A tryptophan, set in a loop beside a phenylalanine, marks the otherwise largely helical site considered here on a bacterial TIR domain-containing protein. The binder is a helical miniprotein of 70 residues. Every structure and every effect on binding described below is computed, not measured.

Target sequence: MMCVGENNLKVFISHYQDDSDIAGQVQHFLKAYHVDAYLDVLDKTLTGDGEALTAHLKAEMNKCTDLLVVVSIGTYQSSWVPFEIGMAAHKDLPTVTYLAQNVRLPEYLDFWPRIRYLEQLRFYVEERRSHERKMKMANESRCYSGVFRMDSVPTTEDFYSDLKRRLIMGR

Starting binder sequence: SVLEEGIRLRKLMFEDSPAIQKLLEALEEGVPLEEAERRAKEEARRNGESGDIVFKFLLEHYKIMKRQSQ

Backbone model:
Amino acid sequence: MMCVGENNLKVFISHYQDDSDIAGQVQHFLKAYHVDAYLDVLDKTLTGDGEALTAHLKAEMNKCTDLLVVVSIGTYQSSWVPFEIGMAAHKDLPTVTYLAQNVRLPEYLDFWPRIRYLEQLRFYVEERRSHERKMKMANESRCYSGVFRMDSVPTTEDFYSDLKRRLIMGR
Amino acid sequence: SVLEEGIRLRKLMFEDSPAIQKLLEALEEGVPLEEAERRAKEEARRNGESGDIVFKFLLEHYKIMKRQSQ
Repeated sequence: MMCVGENNLKVFISHYQDDSDIAGQVQHFLKAYHVDAYLDVLDKTLTGDGEALTAHLKAEMNKCTDLLVVVSIGTYQSSWVPFEIGMAAHKDLPTVTYLAQNVRLPEYLDFWPRIRYLEQLRFYVEERRSHERKMKMANESRCYSGVFRMDSVPTTEDFYSDLKRRLIMGR
Repeated sequence: SVLEEGIRLRKLMFEDSPAIQKLLEALEEGVPLEEAERRAKEEARRNGESGDIVFKFLLEHYKIMKRQSQ
């Protein structure tokens, strides 16, 4: 069962340079659960060509199925965090945050699930795979049956609600 | 300016979204933020985009850039 779903997920892990150790731990955890993970180690403090960075982010994010943003006090104050999350939201890419520190976040980030501990990544992987299976089944039903039911298709918001519930409940 | 360059990069990043282009154009014109968001939401409805969350993020980031440029 786990082997069937492991090659469908690729998580773009975005982080500020000071958070590279935590980002690496997140990547290691995801790979142990057979989820591919790409670390974006680019320095977000551009030295002159925002066009090149923008094009790079678009290209690499297009190769991934999910966005995970490592957030700390330094990262959160960065001009790039809202940029990356906005891009993912525009593409309806499942998005989560990993809080590297005990920081207070603005309310506008409440929409996305917040992961605080490595162990909670298990909930993320399990719920994401469940969502992926539901998406796949819904798509196949529309193709074969000829009956079209748009309101029965799982949404990214359904995934967020399910994951948030598990993160709160701890199970 | 930093604000102008920030808007330019967002226009490039979101070149495939007429609604986000409307938001960014309104911000360039100095339109109040609530009105800029209203225009973007109307355009999104017109063309079937889903953009409410991304508009909120772009507006919050714009406020941050504006404070930093003072």

Each step substitutes residues in the running best, initially the starting binder. Unless assigned to the target, numbered residues are the binder's.

If the binder takes on glutamate in place of Ile53 and glutamine in place of Val54, its predicted engagement is severely impaired. Ile53, in the fourth helix, lies against the target's Phe111 and Trp112, while Val54 grazes its Gly86. No reliable pose emerges. A charge beside those rings is plausibly costly, though the substitutions are not tested separately.

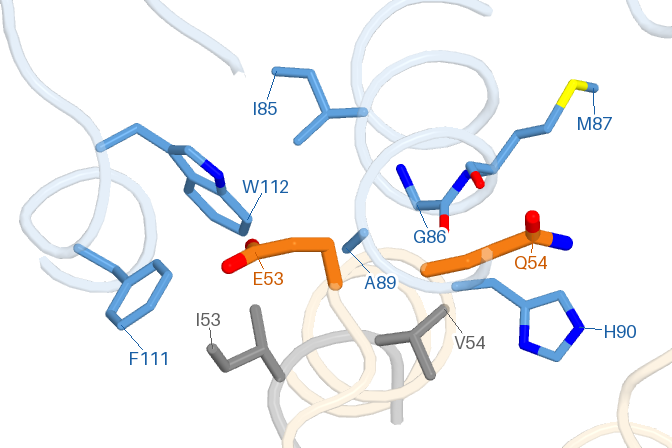
Glutamate 53 and glutamine 54 overlaid on the earlier pose near target Gly86, Phe111 and Trp112, with old side chains gray, new ones orange and target residues blue. Only one of the repeated predictions is pictured each time, with dashes for its possible hydrogen bonds; the text counts only contacts that most of the models share.

Predicted binding with tyrosine in place of Phe57 seems about level with the running best. The new ring keeps the target's Pro82 and Tyr108, trading its Ile85 and Trp112 for Gly86 and a hydrogen bond to the Pro82 backbone. The exchange appears even, and Phe57 stays.

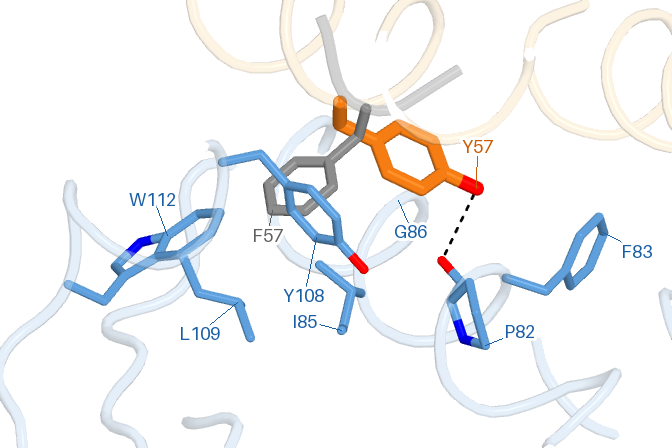
Tyrosine in place of Phe57, with target Pro82, Ile85, Gly86, Tyr108 and Trp112.

The computed effect of alanine in place of Glu15 and leucine in place of Asp16 is a large reduction in engagement. These loop residues supply, respectively, a salt bridge to the target's Lys58 and a hydrogen bond to its His90. Neither replacement can do likewise, and the pose becomes uncertain.

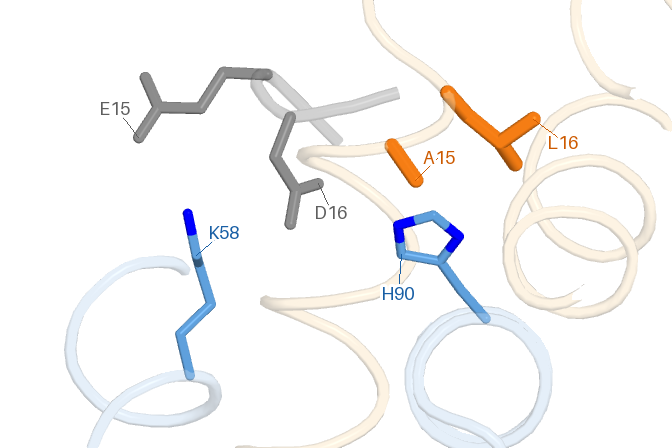
Alanine 15 and leucine 16 overlaid on the earlier pose, with target Lys58 and His90.

Leucine in place of Asp16, now paired with histidine in place of Glu60, brings a large predicted loss. Glu60 ordinarily rests against the target's Tyr108, but the variant cannot be placed reliably. Suspicion falls on the recurring loss of Asp16.

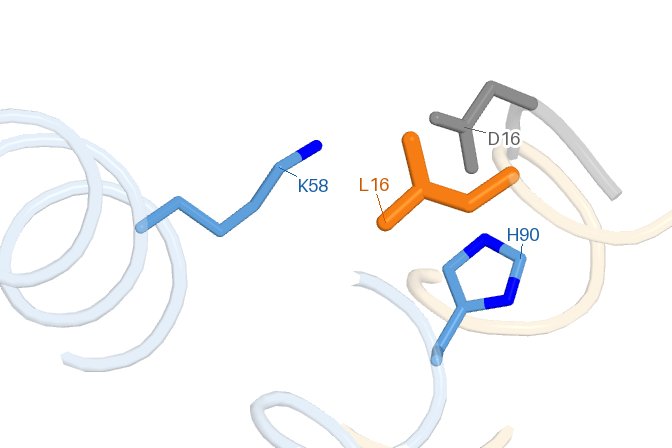
Leucine 16 overlaid on the earlier pose, with target Lys58 and His90.

If the binder receives only glutamate in place of Asp16, the complex is expected to form far less readily. The charge is conserved, yet no dependable pose remains. Aspartate's shorter reach probably matters, either for bonding to the target's His90 or for shaping the loop.

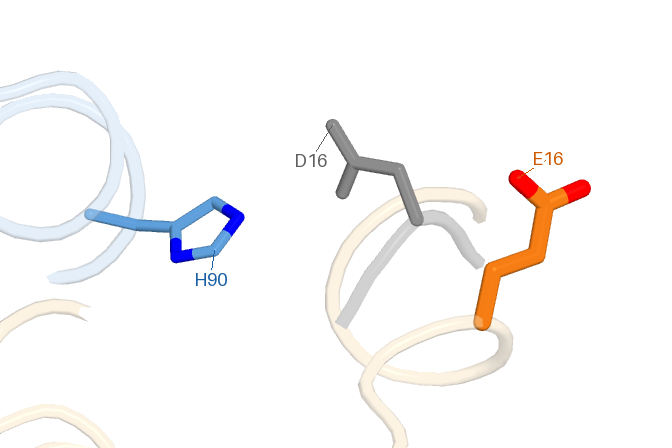
Glutamate 16 overlaid on the earlier pose, with target His90.

With aspartate in place of Glu37 and threonine in place of Val54, predicted binding improves, and both are carried forward. Position 37, in the third helix, has no steady contact either way. Threonine, similar to valine in shape, settles against the target's Gly86, which valine only brushes. It is the likelier contributor, although not isolated.

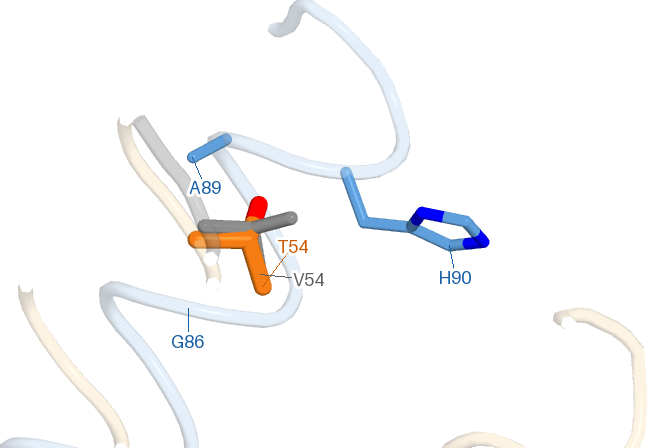
Threonine in place of Val54, with target Gly86, Ala89 and His90.

Given arginine in place of Glu15, aspartate in place of Phe57 and lysine in place of Gln68, modelled engagement is greatly impaired and the pose unresolved. Gln68 only skims the target's Gln77. Likelier liabilities are a positive charge facing the target's Lys58 and a carboxylate among its Ile85, Tyr108, Leu109 and Trp112.

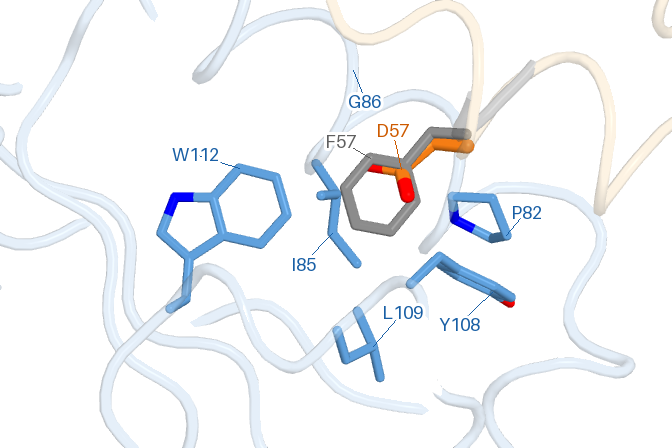
Aspartate 57 overlaid on the earlier pose, with target Ile85, Tyr108, Leu109 and Trp112.

Predicted binding with valine in place of Arg8, alanine in place of Glu15 and tyrosine in place of Ile53 seems far below the running best. The variant gives up the side chains that form salt bridges to the target's Glu51 and Lys58, and may crowd its Phe111 and Trp112. Without a credible pose, these causes remain entangled.

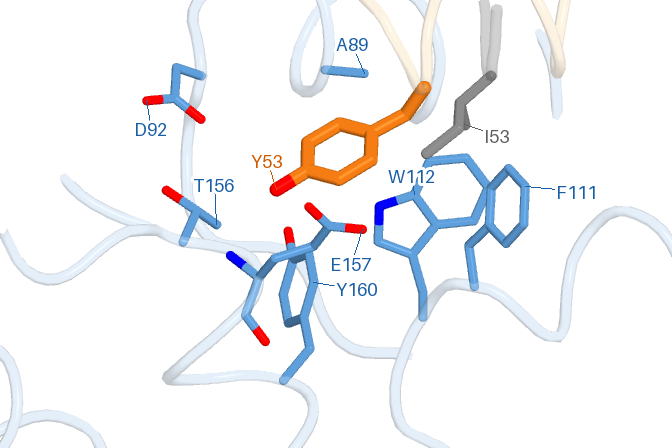
Tyrosine in place of Ile53, with target Ala89, Phe111 and Trp112.

The computed effect of aspartate in place of Ser17 is reduced engagement. Serine hardly reaches the target's His90, whereas aspartate lies against it and forms a hydrogen bond. Asp16, however, loses its own bond, suggesting that the new carboxylate displaces a better-placed partner.

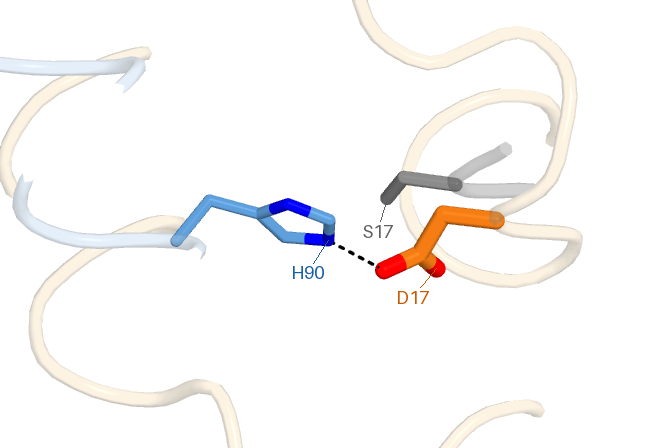
Aspartate in place of Ser17, with target His90.

Alanine in place of Leu9 and arginine in place of Met13 bring a large predicted loss, with no trustworthy pose. In the first helix, Leu9 covers the target's Gly50 and Trp80, and Met13 its Thr54, Leu57, Phe83 and Met87. Shrinking one side chain and charging the other presumably undoes this mostly hydrophobic contact.

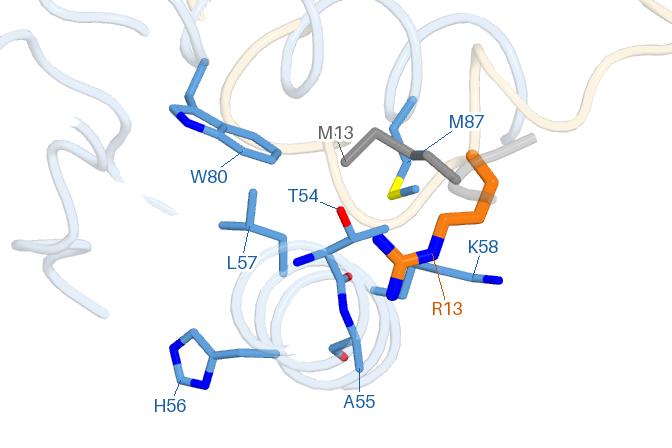
Arginine 13 overlaid on the earlier pose, with target Thr54, Leu57, Trp80 and Met87.

If the binder receives alanine in place of Arg10, leucine in place of Ile53 and alanine in place of Phe57, the complex is expected to form far more readily. All are carried forward. Leu53 keeps the target's Phe111 and Trp112, Ala57 retains only its Ile85, and Ala10 just grazes its Phe83. Meanwhile Glu60, His61 and Ile64 gain contact with the target's Pro82, Phe83 and Ser78, respectively. Less bulk may let the fourth helix seat better, though no substitution can be credited alone. Glu15 loses its salt bridge, which thus seems dispensable here.

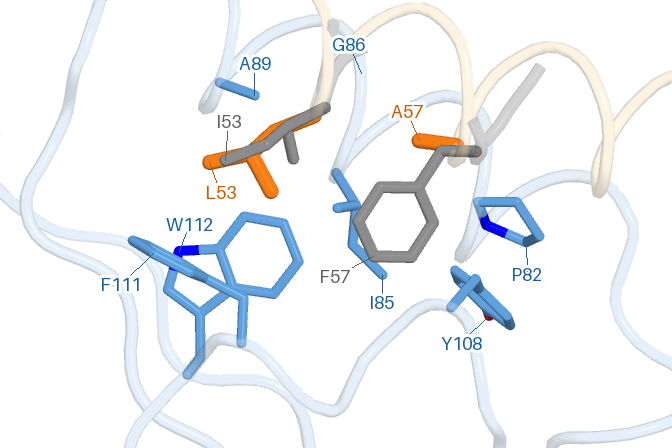
Alanine in place of Phe57 and leucine in place of Ile53, with target Ile85, Tyr108, Phe111 and Trp112.

With aspartate in place of Met13, methionine in place of Leu53 and serine in place of Ile64, predicted binding weakens sharply and the pose is indeterminate. Methionine keeps position 53 nonpolar, but serine offers less surface to the target's Ser78 and Ser79. Aspartate, like arginine earlier, would put a charge beside the target's hydrophobic Met87.

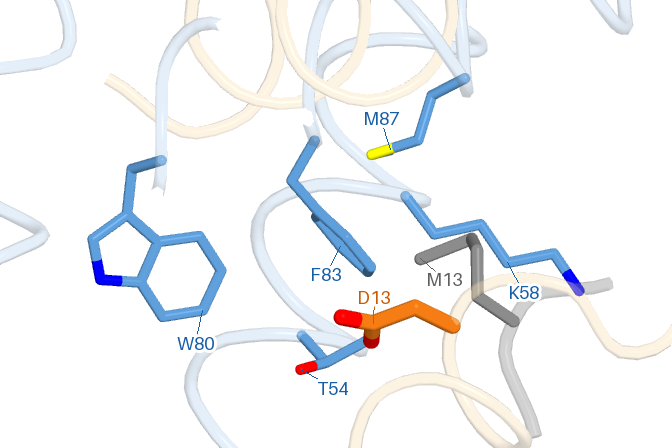
Aspartate 13 overlaid on the earlier pose, with target Thr54, Lys58, Phe83 and Met87.

If the binder takes on valine in place of Ile64, its predicted engagement is impaired. One carbon smaller, valine keeps the target's Ser79 but loses its Ser78. Met65 now meets that same Ser79, apparently without compensating.

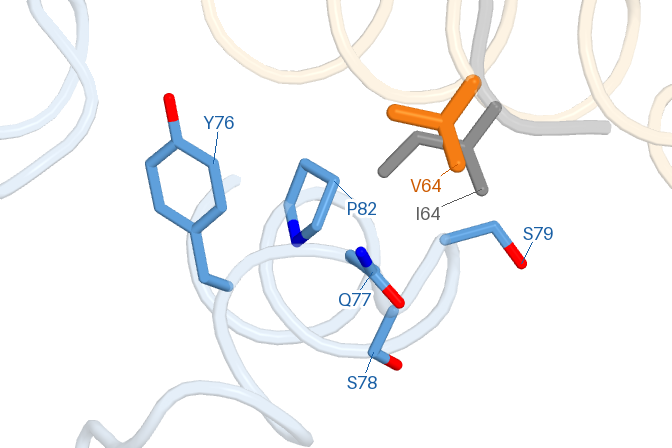
Valine in place of Ile64, with target Ser78 and Ser79.

Predicted binding with lysine in place of Arg8, glutamine in place of Leu53 and tryptophan in place of Ile64 seems far lower than for the running best. Lysine loses the target's Glu51, glutamine loses its Trp112, and tryptophan leaves its serines for Tyr76. Ala57, Glu60 and His61 also surrender interactions, suggesting an unseated fourth helix. Gains elsewhere, including the restored Glu15 salt bridge, do not appear to offset this.

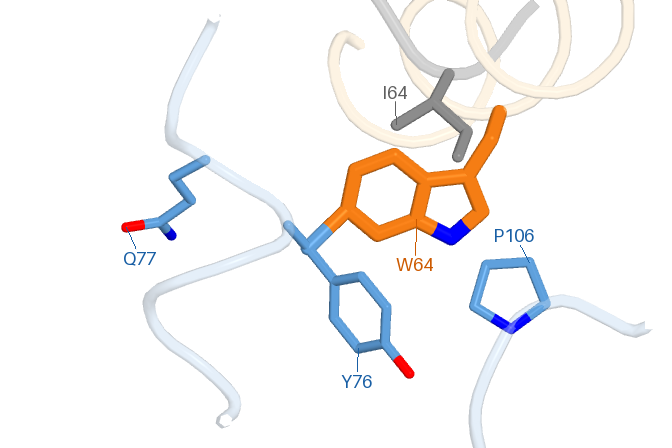
Tryptophan in place of Ile64, the old binder overlaid on the new pose, with target Tyr76, Gln77 and Pro106.

The computed effect of proline in place of Leu9, leucine in place of Lys56 and leucine in place of Met65 is greatly reduced engagement. The pose shifts, and none of the replacements holds a steady contact. Position 56 leaves the target's Tyr108, while Arg8, Leu12 and Met13 lose packing against its Glu51 or Thr54. Proline plausibly distorts the first helix.

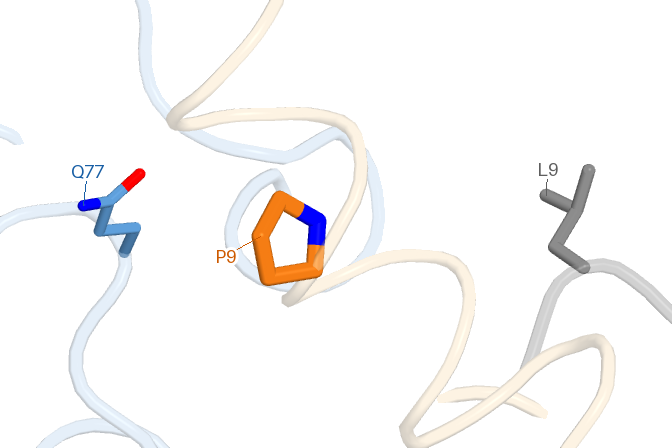
Proline in place of Leu9, the old binder overlaid on the new pose, with target Gln77.

Alanine in place of Glu60 brings a predicted gain and is carried forward. Both side chains touch the target's Pro82 and Tyr108, so the contacts do not explain the difference. Alanine may spare the cost of partly burying a charge, and it also favors helices.

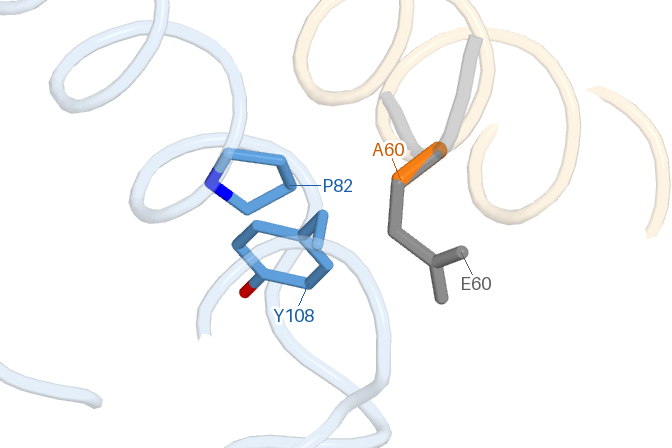
Alanine in place of Glu60, with target Pro82 and Tyr108.

If the binder receives phenylalanine in place of Ala10, the complex is expected to form far less readily. The new ring meets the target's Phe83, as Leu9 now does, but Ile64 loses the target's Ser78. Added bulk here may disturb the seating of the fourth helix.

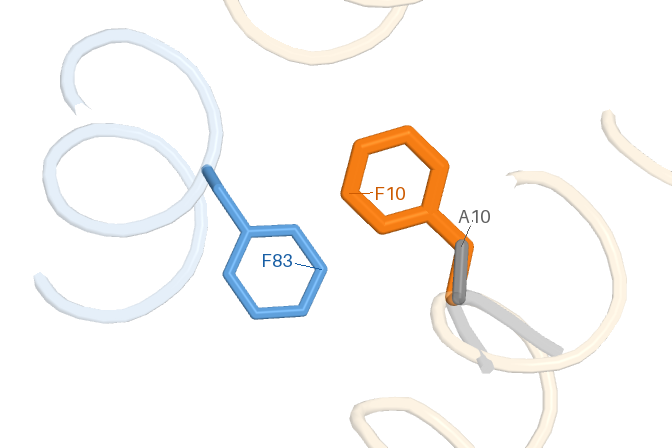
Phenylalanine in place of Ala10, with target Phe83.

The best design overall therefore carries Ala10, Asp37, Leu53, Thr54, Ala57 and Ala60. Its interface is confidently modelled, and its predicted binding is far better than that of the starting binder.

Final binder sequence: SVLEEGIRLAKLMFEDSPAIQKLLEALEEGVPLEEADRRAKEEARRNGESGDLTFKALLAHYKIMKRQSQ

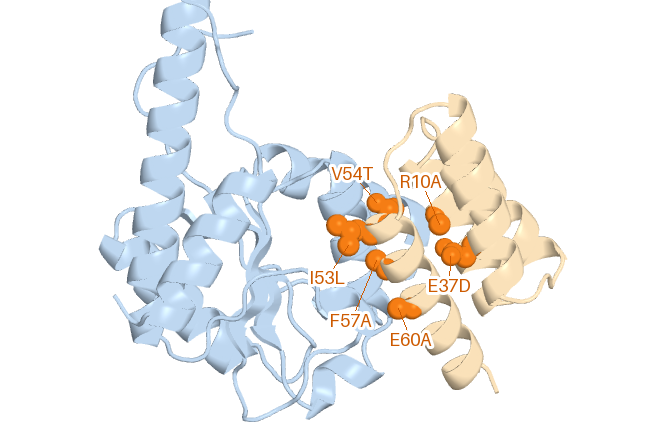
The final complex, with the target pale blue, the binder pale orange and side chains that differ from the start as orange spheres.

For this target, the predictions favor a nonpolar core: Met13 and Phe14 against the target's Phe83 and Met87, Leu9 over its Gly50, Leu53 against its Phe111 and Trp112, and isoleucine at 64 to span its Ser78 and Ser79. Around that core, they favor aspartate specifically at 16, bonded to the target's His90. The best model also has Arg8 paired with the target's Glu51, and Thr54, His61 and Gln68 bonded to the target's backbone. Alanine is favored at 10, 57 and 60, though only at 60 is its gain isolated.

The predictions argue against an aromatic ring at 10, a shorter side chain at 64, a longer acid at 16 and a competing acid at 17. Less certainly, because these come in combination, they discourage charges at 13, 53 and 57 and proline in the first helix.